Scientist: How does a small helical binder grip a surface where greasy side chains lie among charges of both signs? That is the problem posed by this site on a VapC45 PIN like domain-containing protein from Alphaproteobacteria.

The target sequence is: MKVMVDNDLPPRLARVLHIIFEDEGDEIVALRDKFGRANLKDEEWIRELATEGRWAVLSADKRIAKQRPSRELFIGAGLVGFFFPPSLQKQALYRQAARVISLWPDIRDQVRLNANGCFEMPSKGRRFRQIGR

The starting 72-residue minibinder is: HEENREAIRRMRYVRRKLRAKIARIERAIARVEEGGEEGDEEYLEELEEKLAELEIFLEAIEEMIEEYERAQ

The predicted pose of the binder on its target:
């Protein structure tokens, strides 16, 4: 599973996840490390990920999923997005990482079962909720 | 009670993942040091940086588990 961590999340989150999951065949990269710069517009990195295929995205910017033009671009690119709830967005790096790691099997299942979509990560439990339905 | 027990189980799962990865990195470091291979200094430094990151993370996980246990 290939996962990109968006600029509004810490780049170290991508590094921590990659250290843990690289042995399981996953690749996790921060947007700024993948493209060598941080100032890409959403349209730019969405289009680039579409050409590579089979990317998931971790983000805290739910505007991507809530605003119809960006959501349609994201979904049309074949991406699966996982968006942090407000309670997780406010937490320190290792609390964010711990939550993502605990949900990693569910994230893998969501990516396997969906060609695309925008999902909010649950504050508790394991049920993802689709955004923009 | 069920929600707290699930949260503790999830944090214990994360702790197991961290401990397993730390042990794997420690074994990789030992193999590099035992083998004495030239050019492995950069690889060894990378392994040590990963280990340092995970040890800090493990300390944070232990603290989180204690917080959950104290709450219920």
């Amino acid at each position: 599973m290939k996962v990109m961590v968006d600029n509004d999340l810490p780049p170290r989150l991508a590094r921590v996840l990659h250290i843990i999951f690289e042995d399981e065949g996953d690749e996790i990269v921060a947007l700024r490390d993948k493209f060598g710069r941080a100032n890409l517009k959403d349209e730019e990195w969405i289009r680039e990920l579409a050409t590579e295929g089979r990317w998931a995205v971790l983000s805290a910017d739910k505007r991507i999923a809530k605003q119809r033009p960006s959501r349609e671009l994201f979904i049309g690119a074949g991406l699966v997005g996982f968006f942090f709830p407000p309670s997780l967005q406010k937490q320190a790096l290792y609390r964010q990482a711990a939550r993502v790691i605990s949900l990693w099997p569910d994230i893998r299942d969501q990516v396997r079962l969906n060609a695309n979509g925008c999902f909010e990560m649950p504050s508790k439990g394991r049920r993802f909720r689709q955004i923009g339905r | 009670h069920e929600e707290n027990r699930e949260a503790i189980r999830r944090m214990r799962y994360v702790r197991r993942k961290l401990r397993a990865k730390i042990a794997r990195i420690e074994r990789a470091i030992a193999r590099v040091e035992e083998g004495g291979e030239e050019g492995d200094e950069e690889y060894l430094e990378e392994l040590e940086e990963k280990l340092a990151e995970l040890e800090i993370f493990l300390e944070a996980i232990e603290e989180m588990i204690e917080e959950y246990e104290r709450a219920q």

Colleague: It has to cover the nonpolar parts with its two helices without stranding charges. Every structure and outcome here is a computational prediction, with no assay behind it.

Scientist: Mutations are always on the binder, and the partners they touch are on the target. Take R10Y with E53L. R10 rests on S102, near the target's R99. E53 forms a salt bridge with R12, hydrogen-bonds to Y94 and touches V16 and I19.

Colleague: Predicted binding is greatly reduced, so we keep the starting design. The pose shifts, putting Y10 against W104 and P105, and L53 against R15 and V16. Losing the salt bridge probably contributes.

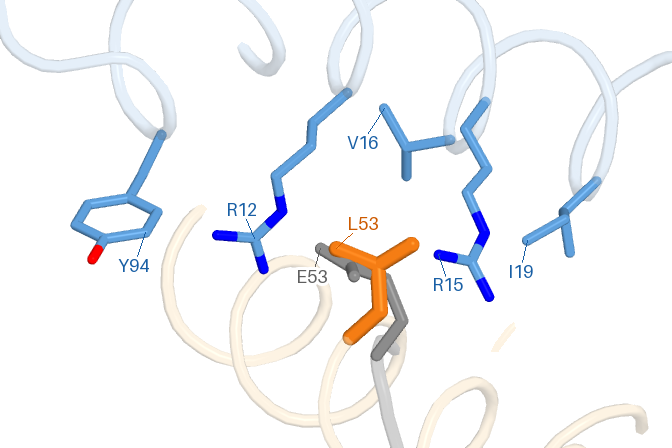
E53L beside target R12, R15, V16, I19 and Y94, with the old side chain gray, the new one orange and target residues blue. Each close-up shows one of several predicted models, with close polar atoms joined by dashes; the text counts only contacts that most of the models share.

Scientist: What about V14M with F57M? V14 meets A98, I101 and S102, while F57 nestles among V16, I20, Y94, A97, A98 and I101.

Colleague: That candidate is a much poorer predicted binder. M14 reaches the target's F21 and I101, and M57 keeps most of the ring's partners but loses I20. Flexible methionine may fill this hollow less well.

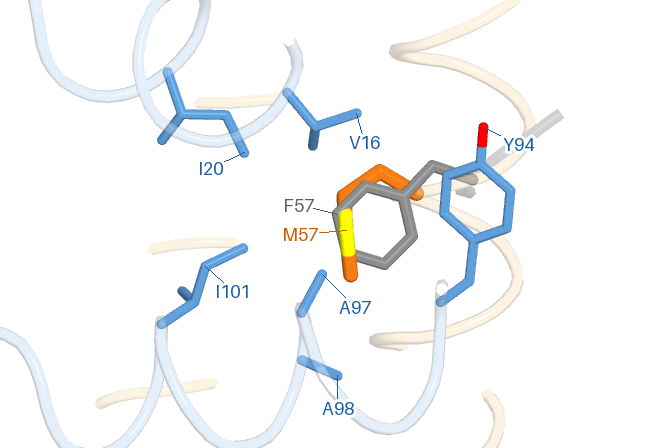
F57M among target V16, I20, Y94, A97, A98 and I101.

Scientist: Suppose E53L, at the R12 salt bridge, comes with K50R instead. K50 lies on I19 and pairs with E22.

Colleague: The pair is predicted to be very harmful. R50 keeps both partners but approaches the target's positive R15, and L53 again cannot pair with R12. Both failures share E53L, which points to the lost acid without isolating it.

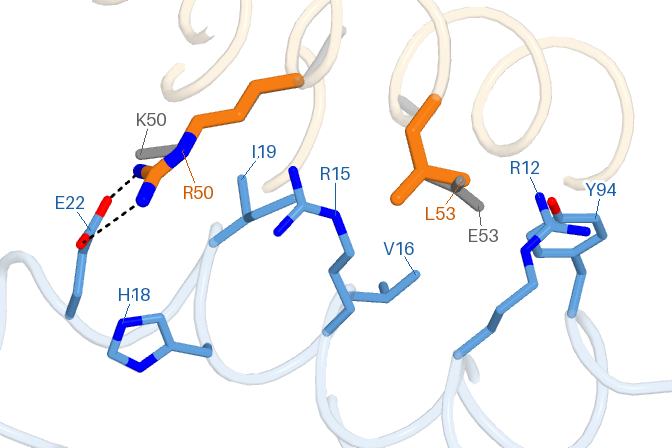
E53L and K50R near target R12, R15, I19, E22 and Y94.

Scientist: And F57N with M64R? F57 fills the nonpolar hollow, and M64 touches Y94 and R95.

Colleague: Predicted binding is sharply reduced. No reliable pose emerges, so new contacts are unknown. Asparagine seems ill suited to the hollow, and arginine could repel the target's R95.

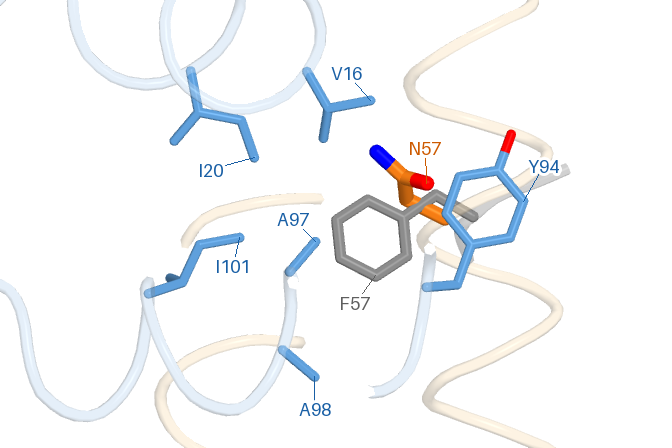
F57N laid onto the earlier pose, with target V16, I20, Y94 and I101.

Scientist: E53R reverses the charge facing R12, and its companion I56S replaces a side chain resting on Y94. What happens?

Colleague: This is a poorer predicted binder. S56 still touches Y94, but R53 sits near the target's R12 and R15, where repulsion is likely.

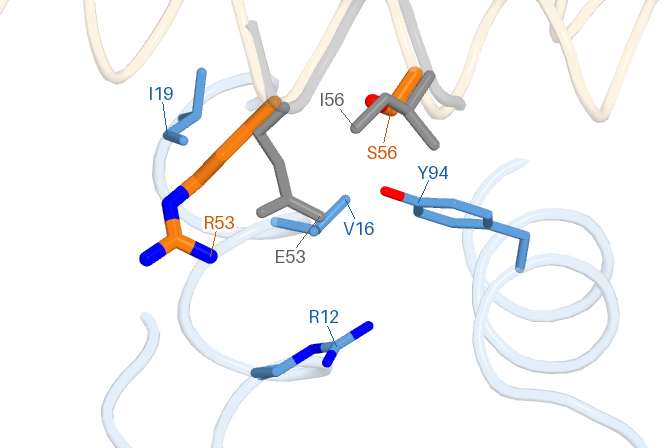
E53R and I56S with target R12, V16, I19 and Y94.

Scientist: Consider Y13F with I25R. Y13 leans on S102, and I25 only grazes I19.

Colleague: They are predicted to be severely harmful, and the binder finds no dependable placement. Such modest original contacts don't explain that.

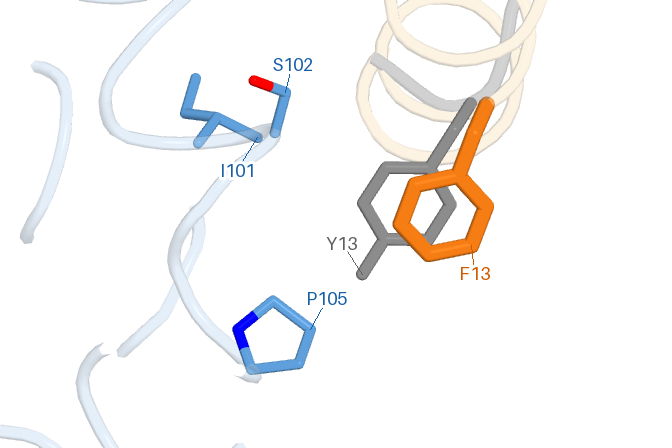
Y13F laid onto the earlier pose, near target I101, S102 and P105.

Scientist: How about K21L with R24N? K21 pairs with E22 and D23 and hydrogen-bonds to the I19 backbone. R24 also pairs with D23.

Colleague: Predicted binding is essentially unchanged, and the starting design remains the current lead. L21 packs against I20, while N24 has no lasting partner. Those salt bridges may be worth little, or the new packing may offset them.

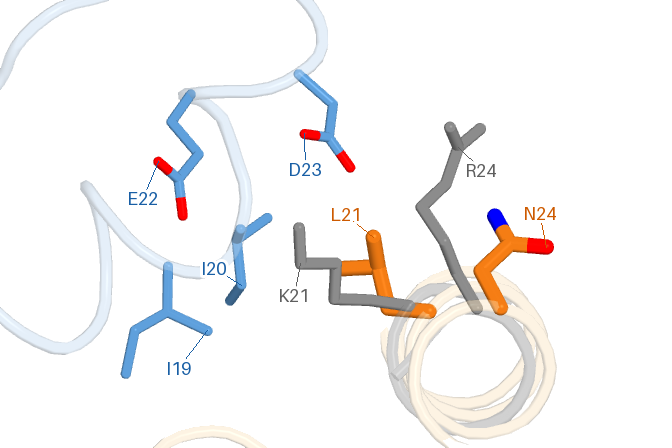
K21L and R24N beside target I19, I20, E22 and D23.

Scientist: What of E3K with A60L? E3 pairs with K124, and A60 sits against Y94.

Colleague: They are predicted to be harmful. K3 loses its partner. L60 touches Y94 and R95, while the binder's M64 leaves Y94 and its E67 leaves R95. Crowding or the charge reversal could be responsible.

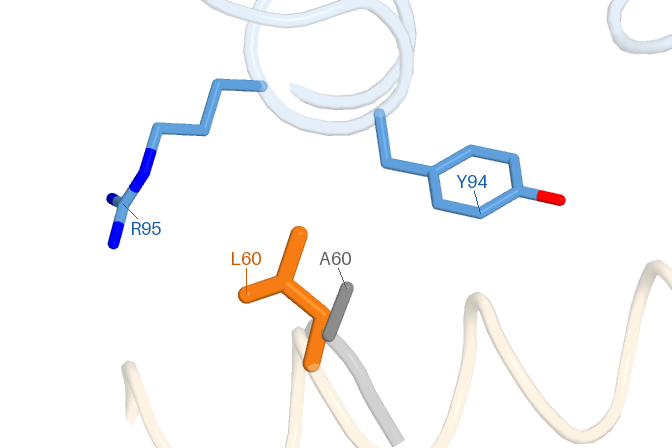
A60L against target Y94 and R95.

Scientist: Now K21N with I56F, changing the lysine that pairs with E22 and D23 and the isoleucine on Y94?

Colleague: Predicted binding is reduced. N21 touches I20, F56 lies on R12, and the binder's E53 loses its hydrogen bond to Y94. Since the lysine was replaceable earlier, I suspect the bulky ring, though asparagine could also contribute.

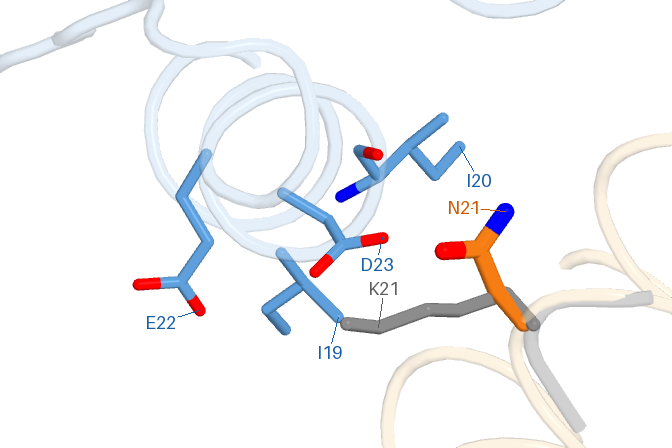
K21N near target I19, I20, E22 and D23.

Scientist: Take R10E with M64F. R10 touches S102 close to the positive R99, and M64 lies on Y94 and R95.

Colleague: This candidate is a better predicted binder and becomes the current lead, carrying both mutations forward. E10 forms a salt bridge with R99 and a hydrogen bond with S102, F64 packs against R95, and the binder's E6 gains a hydrogen bond to the G125 backbone. Turning repulsion into attraction is a plausible cause, but F64 may share the credit.

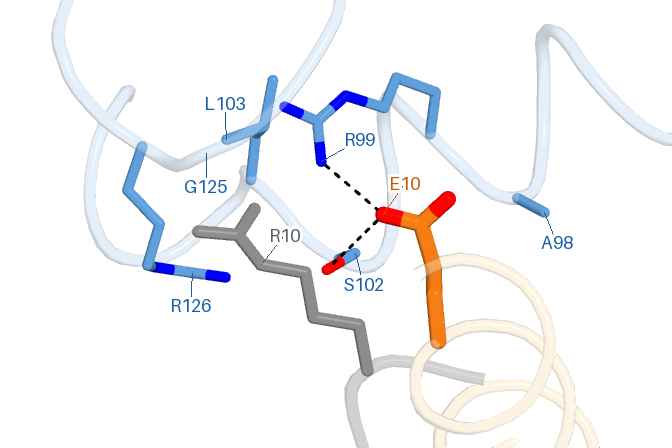
R10E with target A98, R99, S102 and G125.

Scientist: From there, what do M11N and I56R do? M11 covers Y94, R95 and A98, while I56 now just brushes R12.

Colleague: They are predicted to be harmless, with no real gain, so the current lead stays. N11 hydrogen-bonds to R95, perhaps making up for lost packing. R56 touches Y94 but lies near the like-charged R12.

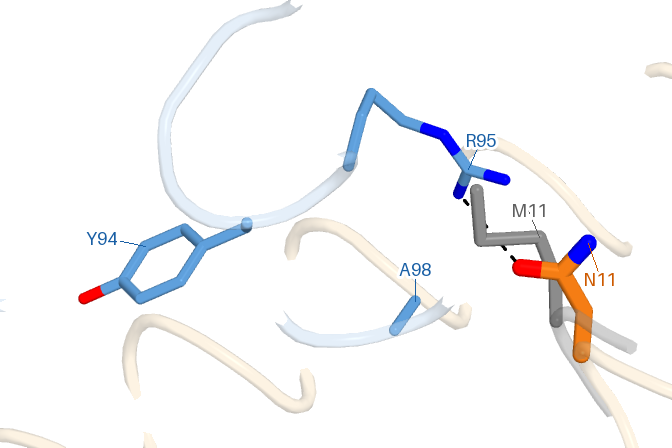
M11N beside target Y94, R95 and A98.

Scientist: And E6L with F57Q? E6 bonds to the G125 backbone, and F57 contacts V16, L93, Y94 and A97.

Colleague: Predicted binding is drastically reduced. The binder docks differently, with L6 on S102 and Q57 on I19. Polar glutamine probably cannot anchor it in the hollow.

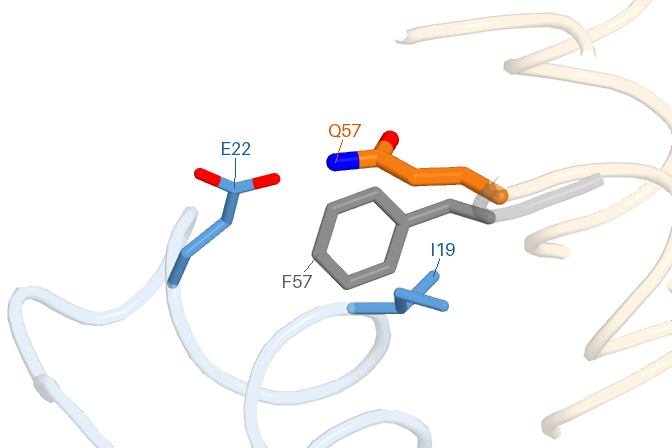
F57Q near target I19 and E22, with the old binder laid onto the new pose.

Scientist: What if E6F accompanies E10S? E6 holds the G125 backbone, and E10 engages R99 and S102.

Colleague: The result is a poorer predicted binder. F6 spreads over R99, G125 and R126, but S10 scarcely reaches S102. The added packing apparently cannot replace what the acids offer this positive patch.

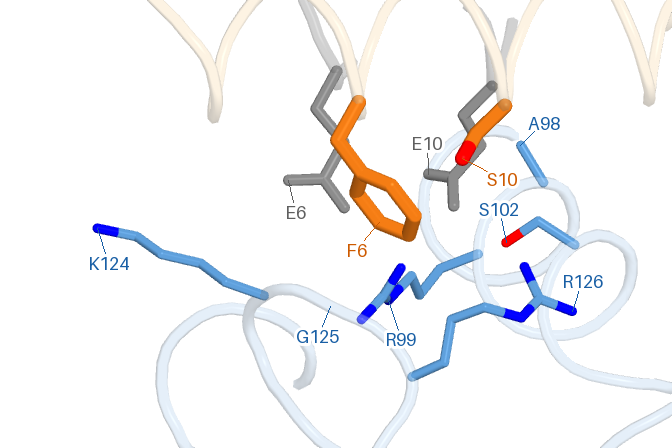
E6F and E10S near target R99, S102, K124, G125 and R126.

Scientist: Then L18V with I56R? L18 packs against I20, and I56 makes only glancing contact with R12.

Colleague: Predicted binding is improved, and the current lead now includes both. V18 hardly meets I20, R56 sits near the positive R12, and the binder's K21 adds packing on D23. These contacts don't explain the gain, and neither mutation appears alone.

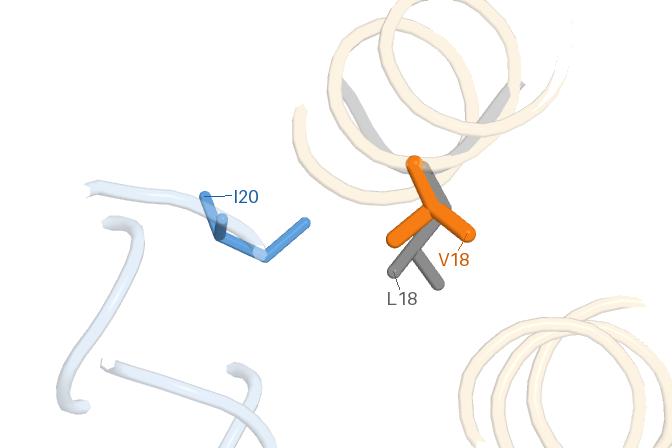
L18V beside target I20.

Scientist: How does H1N fare with M11N? H1 has no steady partner, and M11 covers Y94, R95 and A98.

Colleague: Predicted binding is about the same, so neither is kept. N1 stays free and N11 again hydrogen-bonds to R95, although the binder's E6 and E10 lose their hydrogen bonds. Position 11 seems to accept a polar side chain.

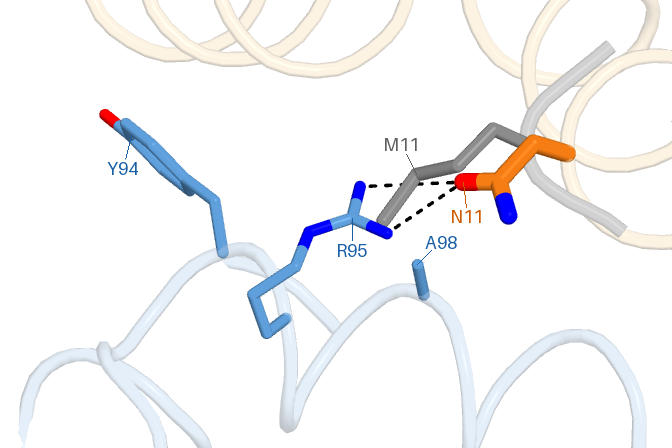
M11N with target Y94, R95 and A98.

Scientist: Consider L54P with F57V. L54 rests on I19 and I20, and F57 on V16, Y94, A97 and I101.

Colleague: Together they are predicted to be highly harmful. P54 retains only I19, and V57 only Y94. Valine is probably too small for the hollow, and proline tends to disrupt a helix.

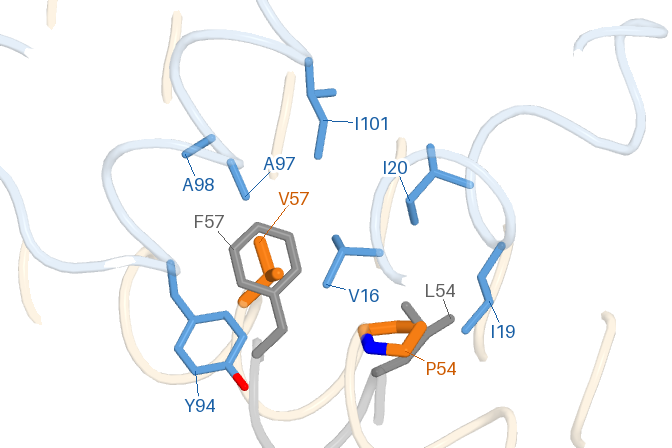
F57V and L54P among target V16, I19, I20, Y94, A97 and I101.

Scientist: What about E6R with K21I? E6 bonds to the G125 backbone, and K21 engages I19, E22 and D23.

Colleague: They are predicted to be harmless but bring no advance, and the current lead stands. R6 skims K124, and I21 packs on I20, as leucine did. Neither original residue appears essential.

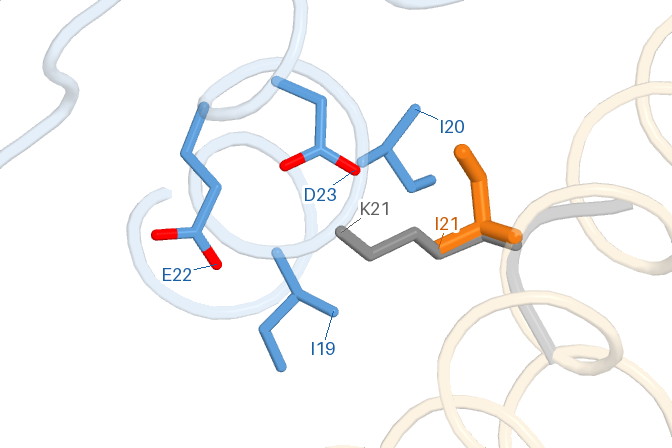
K21I near target I19, I20, E22 and D23.

Scientist: And V14I with R56A? V14 touches A98 and I101, and R56 lies close to R12.

Colleague: That makes a poorer predicted binder, despite removing a like-charge pairing. I14 keeps the same partners and A56 barely reaches R12, while the binder's E10 and Y13 lose packing on R99 and S102. Extra bulk at position 14 might nudge that helix, but the cause is unclear.

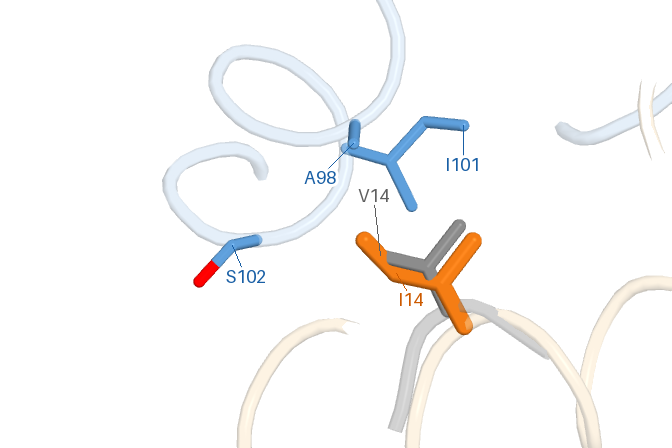
V14I with target A98, I101 and S102.

Scientist: How do F57S and A60L fare? F57 occupies the hollow between V16, Y94, A97 and I101, and A60 touches Y94.

Colleague: Predicted binding is heavily reduced. The binder adopts another pose, with S57 on I19 and L60 across R12, R15, V16 and I19. Losing the ring and enlarging its neighbour likely spoils the original fit.

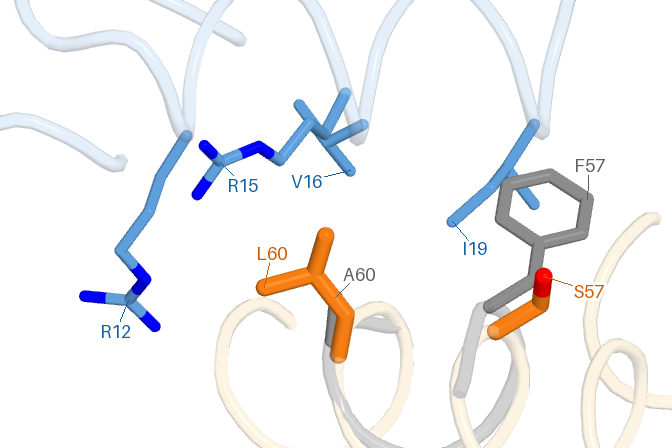
F57S and A60L near target R12, R15, V16 and I19, with the old binder laid onto the new pose.

Scientist: Which design comes out best overall?

Colleague: The one carrying R10E, L18V, I56R and M64F. It is a better predicted binder than the start, with a confidently modelled interface.

Its sequence is: HEENREAIREMRYVRRKVRAKIARIERAIARVEEGGEEGDEEYLEELEEKLAELERFLEAIEEFIEEYERAQ

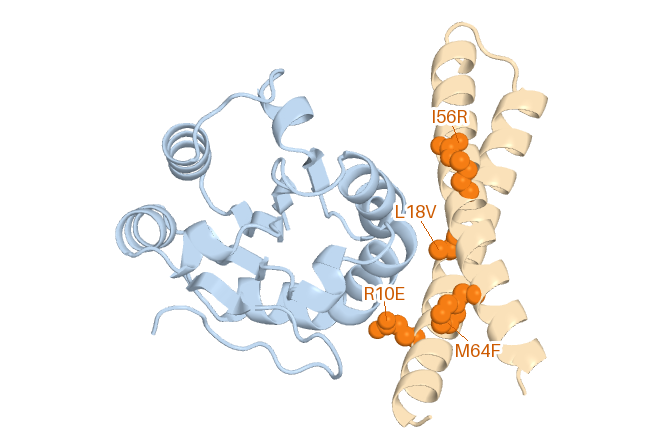
The whole final complex, with the target pale blue, the binder pale orange and side chains that differ from the start as orange spheres.

Scientist: So what does this target want from a binder?

Colleague: The predictions favor a nonpolar centre flanked by acids, though paired mutations leave individual credit uncertain. They favor the binder's F57 against the target's V16, Y94, A97 and I101, since every candidate replacing it fares far worse. Around it, they favor keeping the binder's L54 on I19 and I20, compact V14 on A98 and I101, and small A60 on Y94. Glutamates suit binder position 53, facing R12, and position 10, facing R99.

Binder positions 11 and 21 are more forgiving, accepting asparagine and branched nonpolar side chains respectively. V18, R56 and F64 belong to the best design, without separate evidence for each. The predictions argue against a smaller or polar residue at 57, losing the acid at 53, added bulk at 14 or 60, and proline within the second helix.